# Side-chain substitutions in a minibinder against a *Helicobacter canis* YwqK family antitoxin

The binding site on the YwqK family antitoxin of *Helicobacter canis* posed a mixed chemical problem. Its strands, loops and helical segment placed methionines and aromatic rings among acidic and basic residues, so a binder had to cover nonpolar surface without leaving buried charges unpaired.

Target sequence: MMKVCLASVIAATMLLASDRECQSDRDKIVGCVEKEYYENGKLMSETPYKDNKANGVDKMYYENGRLMGEARYKNGKRNGVEKAYYSSSEPFADVIWNNGEITSAKCHNGSIPTSAQLHNFSKSDDLSDLCGETPH

Starting minibinder, 63 residues: MGEYKKKWITMKVNGEEKRFLMSYYVDDDGTIYPSQRLLVPLPKEDREHLKANPEEVIKLLKE

Co-folded model of the target and the binder:
Amino acid sequence: MMKVCLASVIAATMLLASDRECQSDRDKIVGCVEKEYYENGKLMSETPYKDNKANGVDKMYYENGRLMGEARYKNGKRNGVEKAYYSSSEPFADVIWNNGEITSAKCHNGSIPTSAQLHNFSKSDDLSDLCGETPH
Amino acid sequence: MGEYKKKWITMKVNGEEKRFLMSYYVDDDGTIYPSQRLLVPLPKEDREHLKANPEEVIKLLKE
């Protein structure tokens, strides 16, 4: 009994600060994950913070609970691979970011993004501007 | 300096008050660039309304 309770407490205290949910502005400096929810109570987004800026993998979800996308942030800017999905969970697009700028993108429907589509997408953040169709 | 942020805003769509979670980017000059990313799962009517009213969206994000 006592040993089981102690193990549970120890396991809880071993959680990294960056993995716990944000409860204050101080938490966003130290490291935490901010969660937002749909009205039905399902997870809408998880945004990791450090130094009061998005830092780590931001995850967004459709209302059906399936992953809509993952974007990697460093010091508040997209940096690294972004993956976006249809609401069916099929791959929609991959986008490579360097410090807030797109370096390349791939549409899984076989279309090849033009320079105009990349420009429009970089301003709108609208996935339908990237691949000629909506992922929903 | 530019930063990615999220904020709940309230807008009137066809006579009904509705809440939307908006993501946006703020550049070093403080200029706000609304993101369309969280509009993807919304009903078409709501997406079209938000896209058609970018200046009101920016105003609400500044409040």

All structures and binding effects described here were predicted by computation, not measured in the laboratory. Each mutant carried one substitution in the binder and was compared with the template, the best design up to that point.

## L21→R

Binder L21, on the second strand, lay against target E36 and M44. Set against the template, the L21→R mutant was predicted to be a weaker binder and was dropped. No reliable bound structure emerged. Although arginine could in principle pair with E36, leucine probably suited the neighboring methionine better.

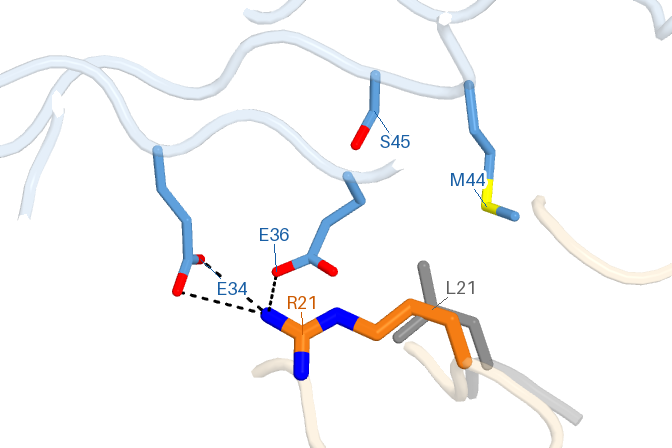
L21→R near target E34, E36, M44 and S45, with the old side chain in gray, the new one in orange and target residues in blue. Throughout, dashed lines are the polar contacts of just the one model drawn; the text goes by what most predictions agree on, which may be fewer bonds.

## W8→N

On the binder's first strand, W8 hydrogen-bonded to target E36 and rested on M44. The predicted affinity of the W8→N mutant came out behind the template's, so tryptophan stayed. The mutant's placement was uncertain. Asparagine can also donate a hydrogen bond, but presumably lacked the indole's reach and nonpolar surface.

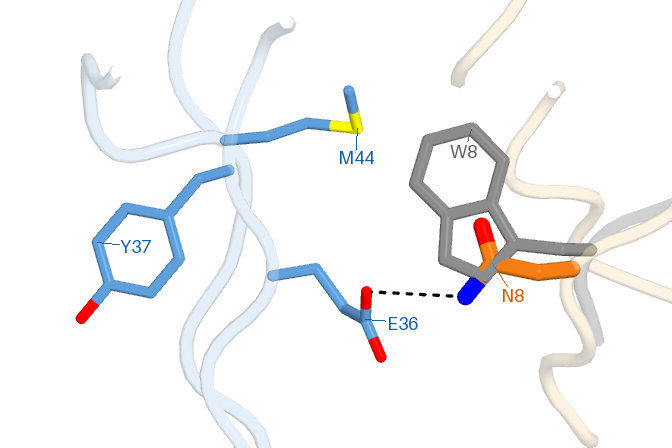
W8→N with target E36, Y37 and M44.

## S35→R

Binder loop residue S35 touched target D125 and hydrogen-bonded to it. S35→R weakened predicted binding and was not kept. The complex could not be modelled with confidence. A long arginine may have been too bulky where serine fitted closely, despite a charge complementary to D125.

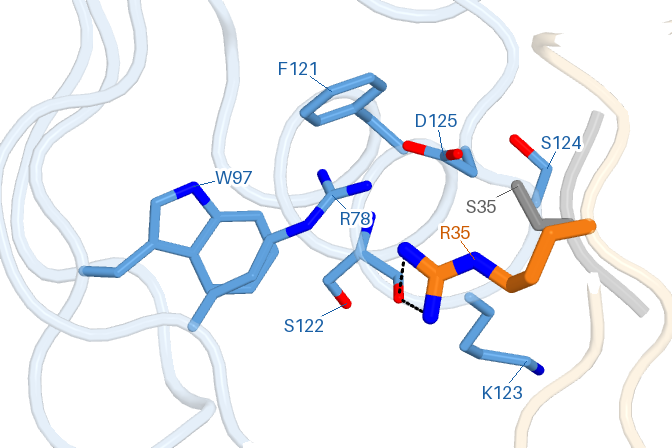
S35→R with target R78, W97 and F121 through D125.

## V40→I

V40, in a binder loop, contacted target M68 and P135. Adding V40→I was expected to make binding tighter, and this mutant became the template. Isoleucine kept those partners and reached target H136, while binder R47 gained a salt bridge to target D126 and a hydrogen bond to S128. The extra carbon probably filled this largely nonpolar patch more completely.

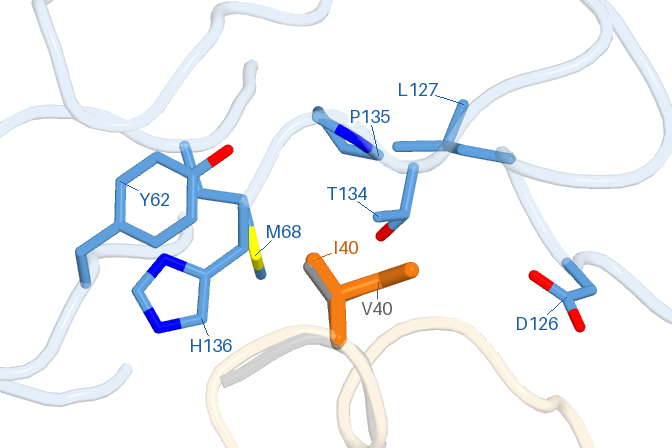
V40→I with target residues including M68, L127, P135 and H136.

## K6→L

Binder K6, on the first strand, formed a hydrogen bond with target T47 and a salt bridge with D58. With K6→L, the modelled binder appeared to bind far less tightly, and lysine was retained. No dependable binding arrangement was found. Leucine can make neither interaction and likely left a polar, acidic patch without a partner.

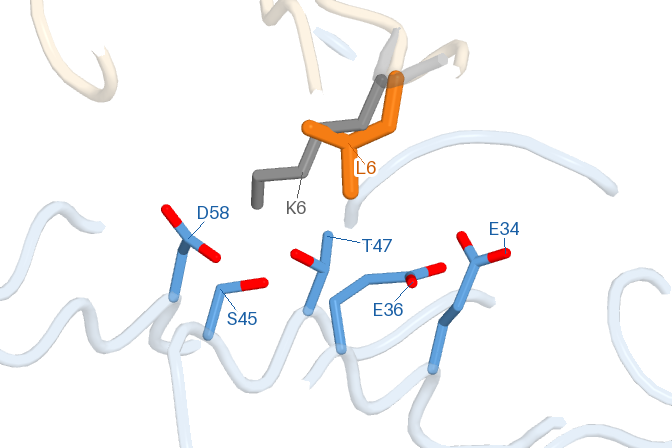
K6→L with target E34, E36, S45, T47 and D58.

## P41→S

Binder loop residue P41 only grazed target Y38, Y62, M68 and H136. The P41→S mutant was computed to be about equivalent to the template and was not adopted. Serine also made only glancing contacts. Elsewhere, binder M1 and L38 gained packing, while K6 and R47 lost salt bridges. The proline ring seemed to contribute little.

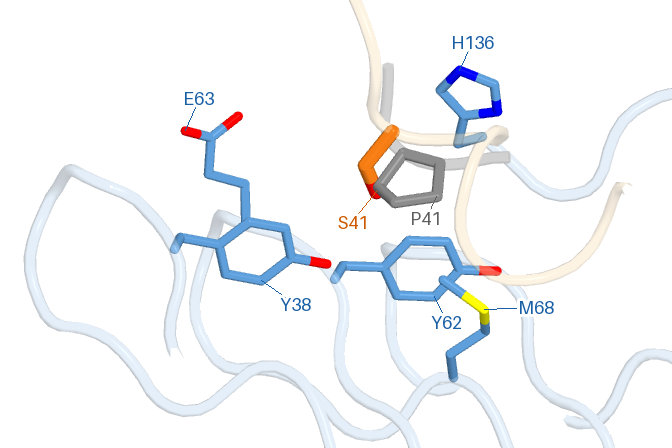
P41→S with target Y38, Y62, E63, M68 and H136.

## R37→T

Binder loop residue R37 lay against target M60, D125 and L127 and formed salt bridges with E82 and D125, close to the like-charged R78. It also shared a backbone hydrogen bond with D125. The predicted affinity of the R37→T mutant came out far behind, leaving the template in place. Its bound position was unresolved. Short, branched threonine probably could not span the nonpolar residues and reach the acids.

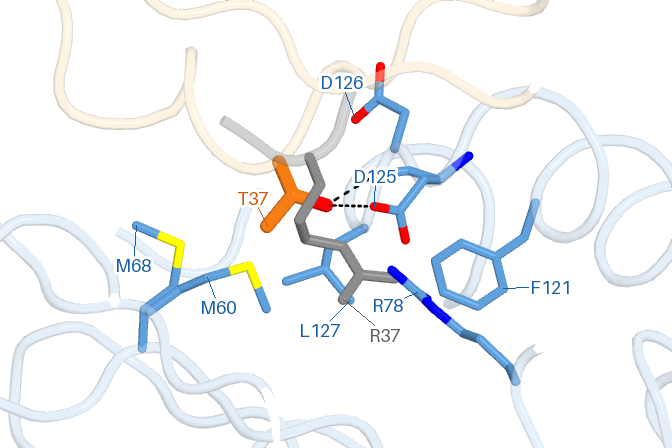
R37→T with target residues including M60, R78, D125 and L127.

## Y25→F

Y25, on the binder's second strand, had no persistent contact with the target. Y25→F strengthened predicted binding and joined V40→I in the template. Phenylalanine settled against target D125, and binder M1 gained contacts with target W97, G100 and S122, although binder K6 lost its salt bridge to target D58. Removing the hydroxyl may have let the ring approach more closely.

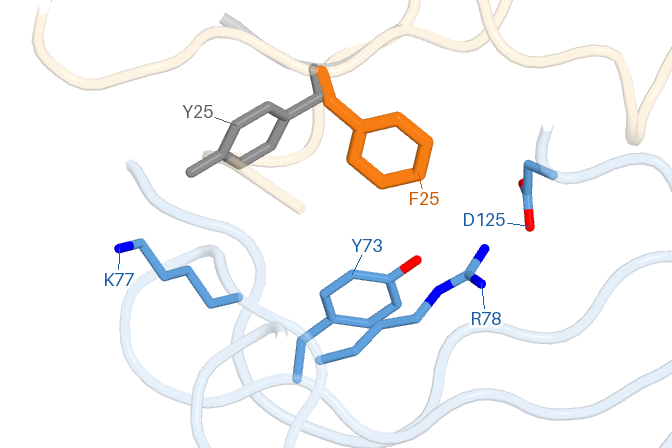
Y25→F with target Y73, K77, R78 and D125.

## E16→V

Binder E16, also on the second strand, did not engage the target consistently. Adding E16→V was expected to make essentially no difference to binding, and it was not carried forward. Valine found no partner either, consistent with a position outside the interface.

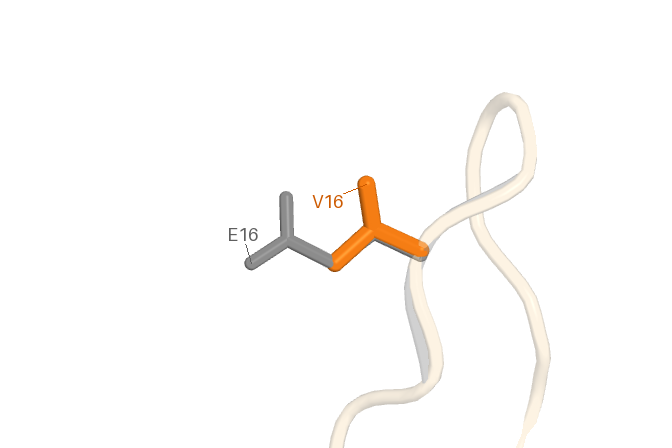
E16→V, with no target residue close enough to be drawn.

## E3→Q

Binder E3, on the first strand, touched target K53 and G76. With E3→Q, the modelled binder appeared to bind less tightly, so glutamate remained. Glutamine touched only G76. Binder K6 regained its salt bridge to target D58, but binder M1 lost its hold on target W97 and G100. The negative charge near K53 may have helped position the binder's amino terminus.

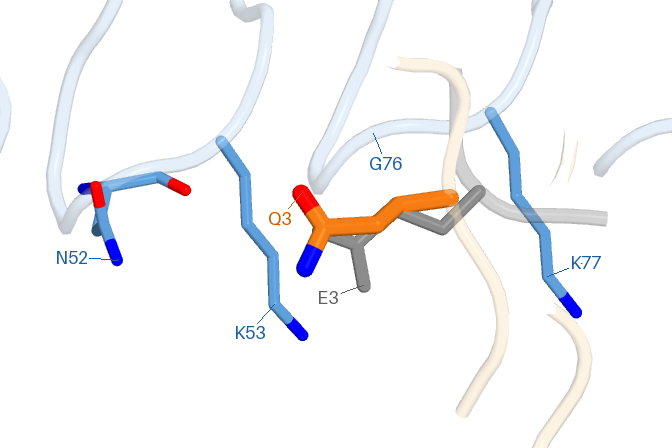
E3→Q with target N52, K53, G76 and K77.

## Y4→R

Binder Y4, on the first strand, lay against target Y73 and D58, hydrogen-bonded to D58 and paired its backbone with G76. The Y4→R mutant was predicted to be a much weaker binder than the template and was discarded. Arginine preserved the Y73 and G76 interactions but not those with D58, and other contacts were both gained and lost. A flexible cation near target R78 was plausibly a poor replacement for a flat ring.

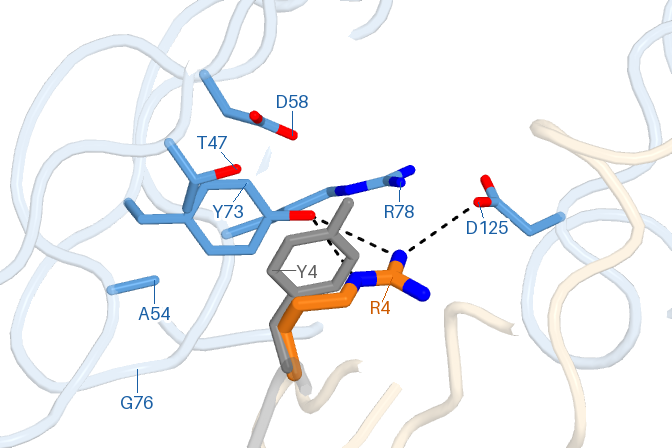
Y4→R with target residues including D58, Y73, G76 and R78.

## E3→S

This substitution shortened binder E3, which in the template still contacted target K53 and G76. The computed affinity of the E3→S mutant came out behind, and the template stood. Serine retained only K53, and binder M1 again lost its contact with target W97 and its backbone bond to G100. Since neutral residues of different lengths both fared worse, the charge probably mattered.

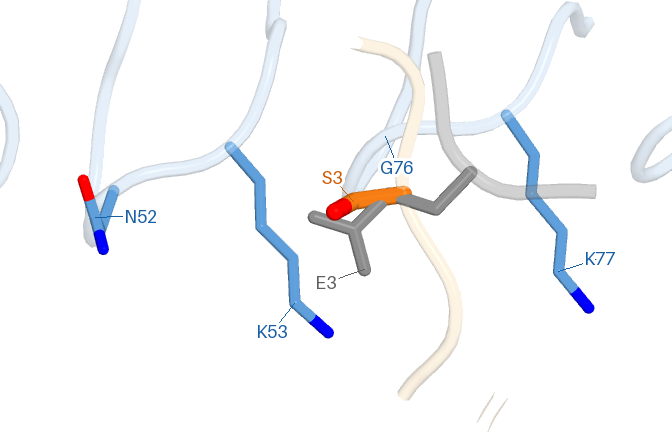
E3→S with target N52, K53, G76 and K77.

## S23→G

S23, on the binder's second strand, made no lasting target contact. S23→G strengthened predicted binding and entered the template. Glycine made no such contact either. Elsewhere, binder D28 gained a salt bridge with target K77 and binder Y33 met target K123, while binder Y4 lost target D58 and binder R37 lost a hydrogen bond to the target D125 backbone. An indirect adjustment of the fold was possible, but the contacts did not establish the cause.

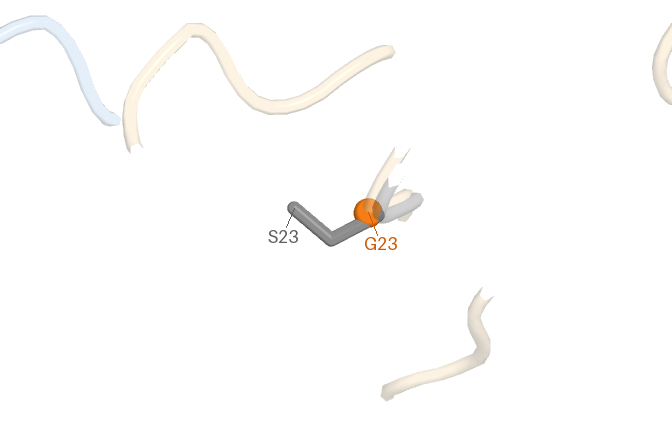
S23→G, with no target residue near enough to be shown.

## R37→Q

Binder R37 still lay across target M60 and L127, near R78, with salt bridges to E82 and D125. Adding R37→Q was expected to leave binding about the same, and arginine was kept. Glutamine preserved the packing and replaced the salt bridges with hydrogen bonds. Taken with the threonine mutant on an earlier template, this suggested that reach and a polar tip mattered more than charge.

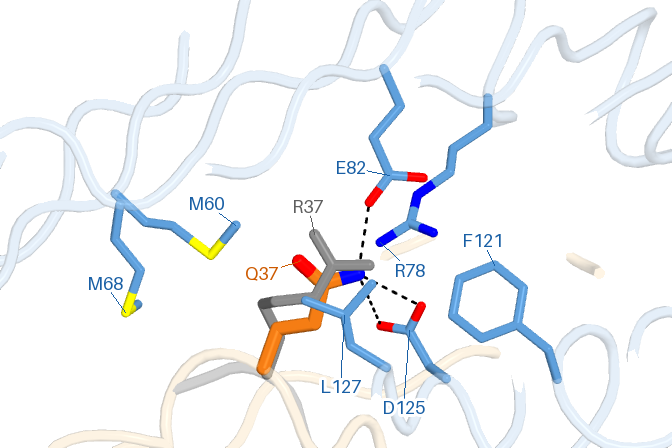
R37→Q with target residues including M60, R78, E82, D125 and L127.

## Q36→W

Binder loop residue Q36 touched target S124 and D126 and shared a backbone hydrogen bond with S124. With Q36→W, the modelled binder appeared to bind about as tightly, and the template was unchanged. Tryptophan reproduced those interactions, suggesting that this position worked mainly through its backbone.

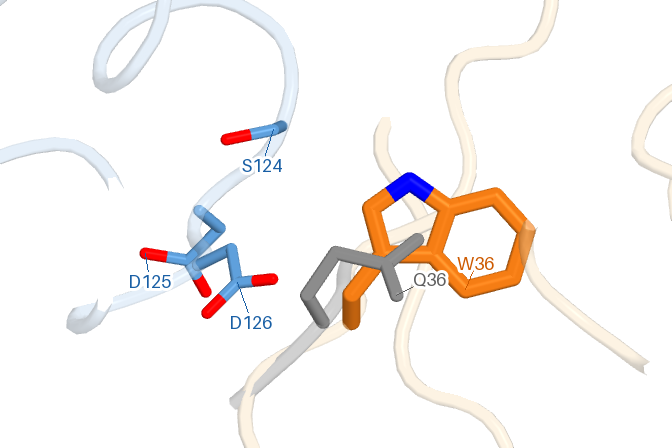
Q36→W with target S124, D125 and D126.

## D27→K

Binder D27, on the second strand, had no stable partner on the target. D27→K left predicted binding essentially unchanged and was not retained. Lysine also went unpaired, which probably explained why reversing the charge had little effect.

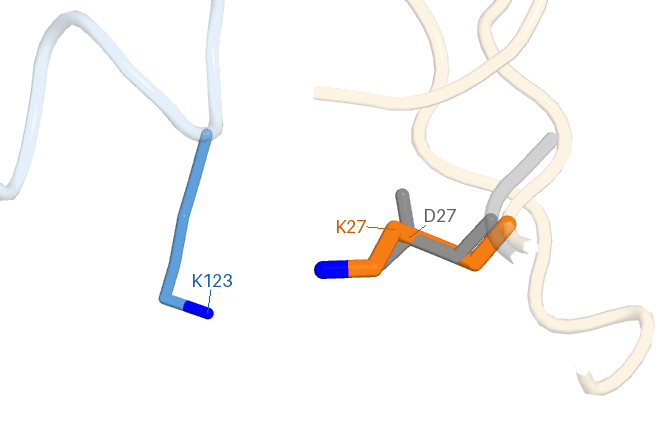
D27→K with target K123.

## The final design and the preferences of the site

The best design combined V40→I, Y25→F and S23→G. It was predicted to bind far better than the starting design, and its interface was modelled with confidence.

Final sequence: MGEYKKKWITMKVNGEEKRFLMGYFVDDDGTIYPSQRLLIPLPKEDREHLKANPEEVIKLLKE

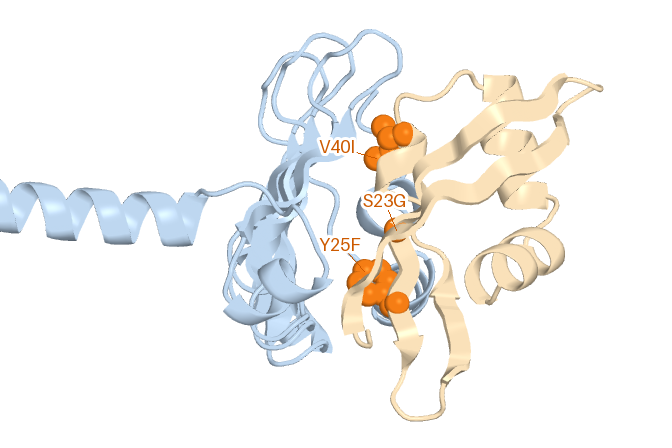
The whole final complex, with the target in pale blue, the binder in pale orange and side chains that differ from the start as orange spheres.

Along the binder's first strand, the predictions favored an acid at position 3 facing target K53, and an aromatic ring at position 4 against target Y73. They also favored lysine at position 6, which ended up paired with target E34, S45 and T47, and tryptophan at position 8 bonding to target E36. On the second strand, they preferred leucine at position 21 beside target M44, glycine at 23, and phenylalanine at 25 against target D125.

In the binder's loop, the predictions favored a small hydrogen-bonding residue at position 35 beside target D125, a long side chain with a polar tip at 37 reaching target E82 and D125, and isoleucine at 40 on target M68 and P135. Binder positions 16, 27, 36 and 41 each tolerated the one substitution tried. The predictions weighed against introducing arginine at positions 4, 21 or 35 despite nearby target acids, removing the charge at 3 or 6, and placing short side chains at 8 or 37.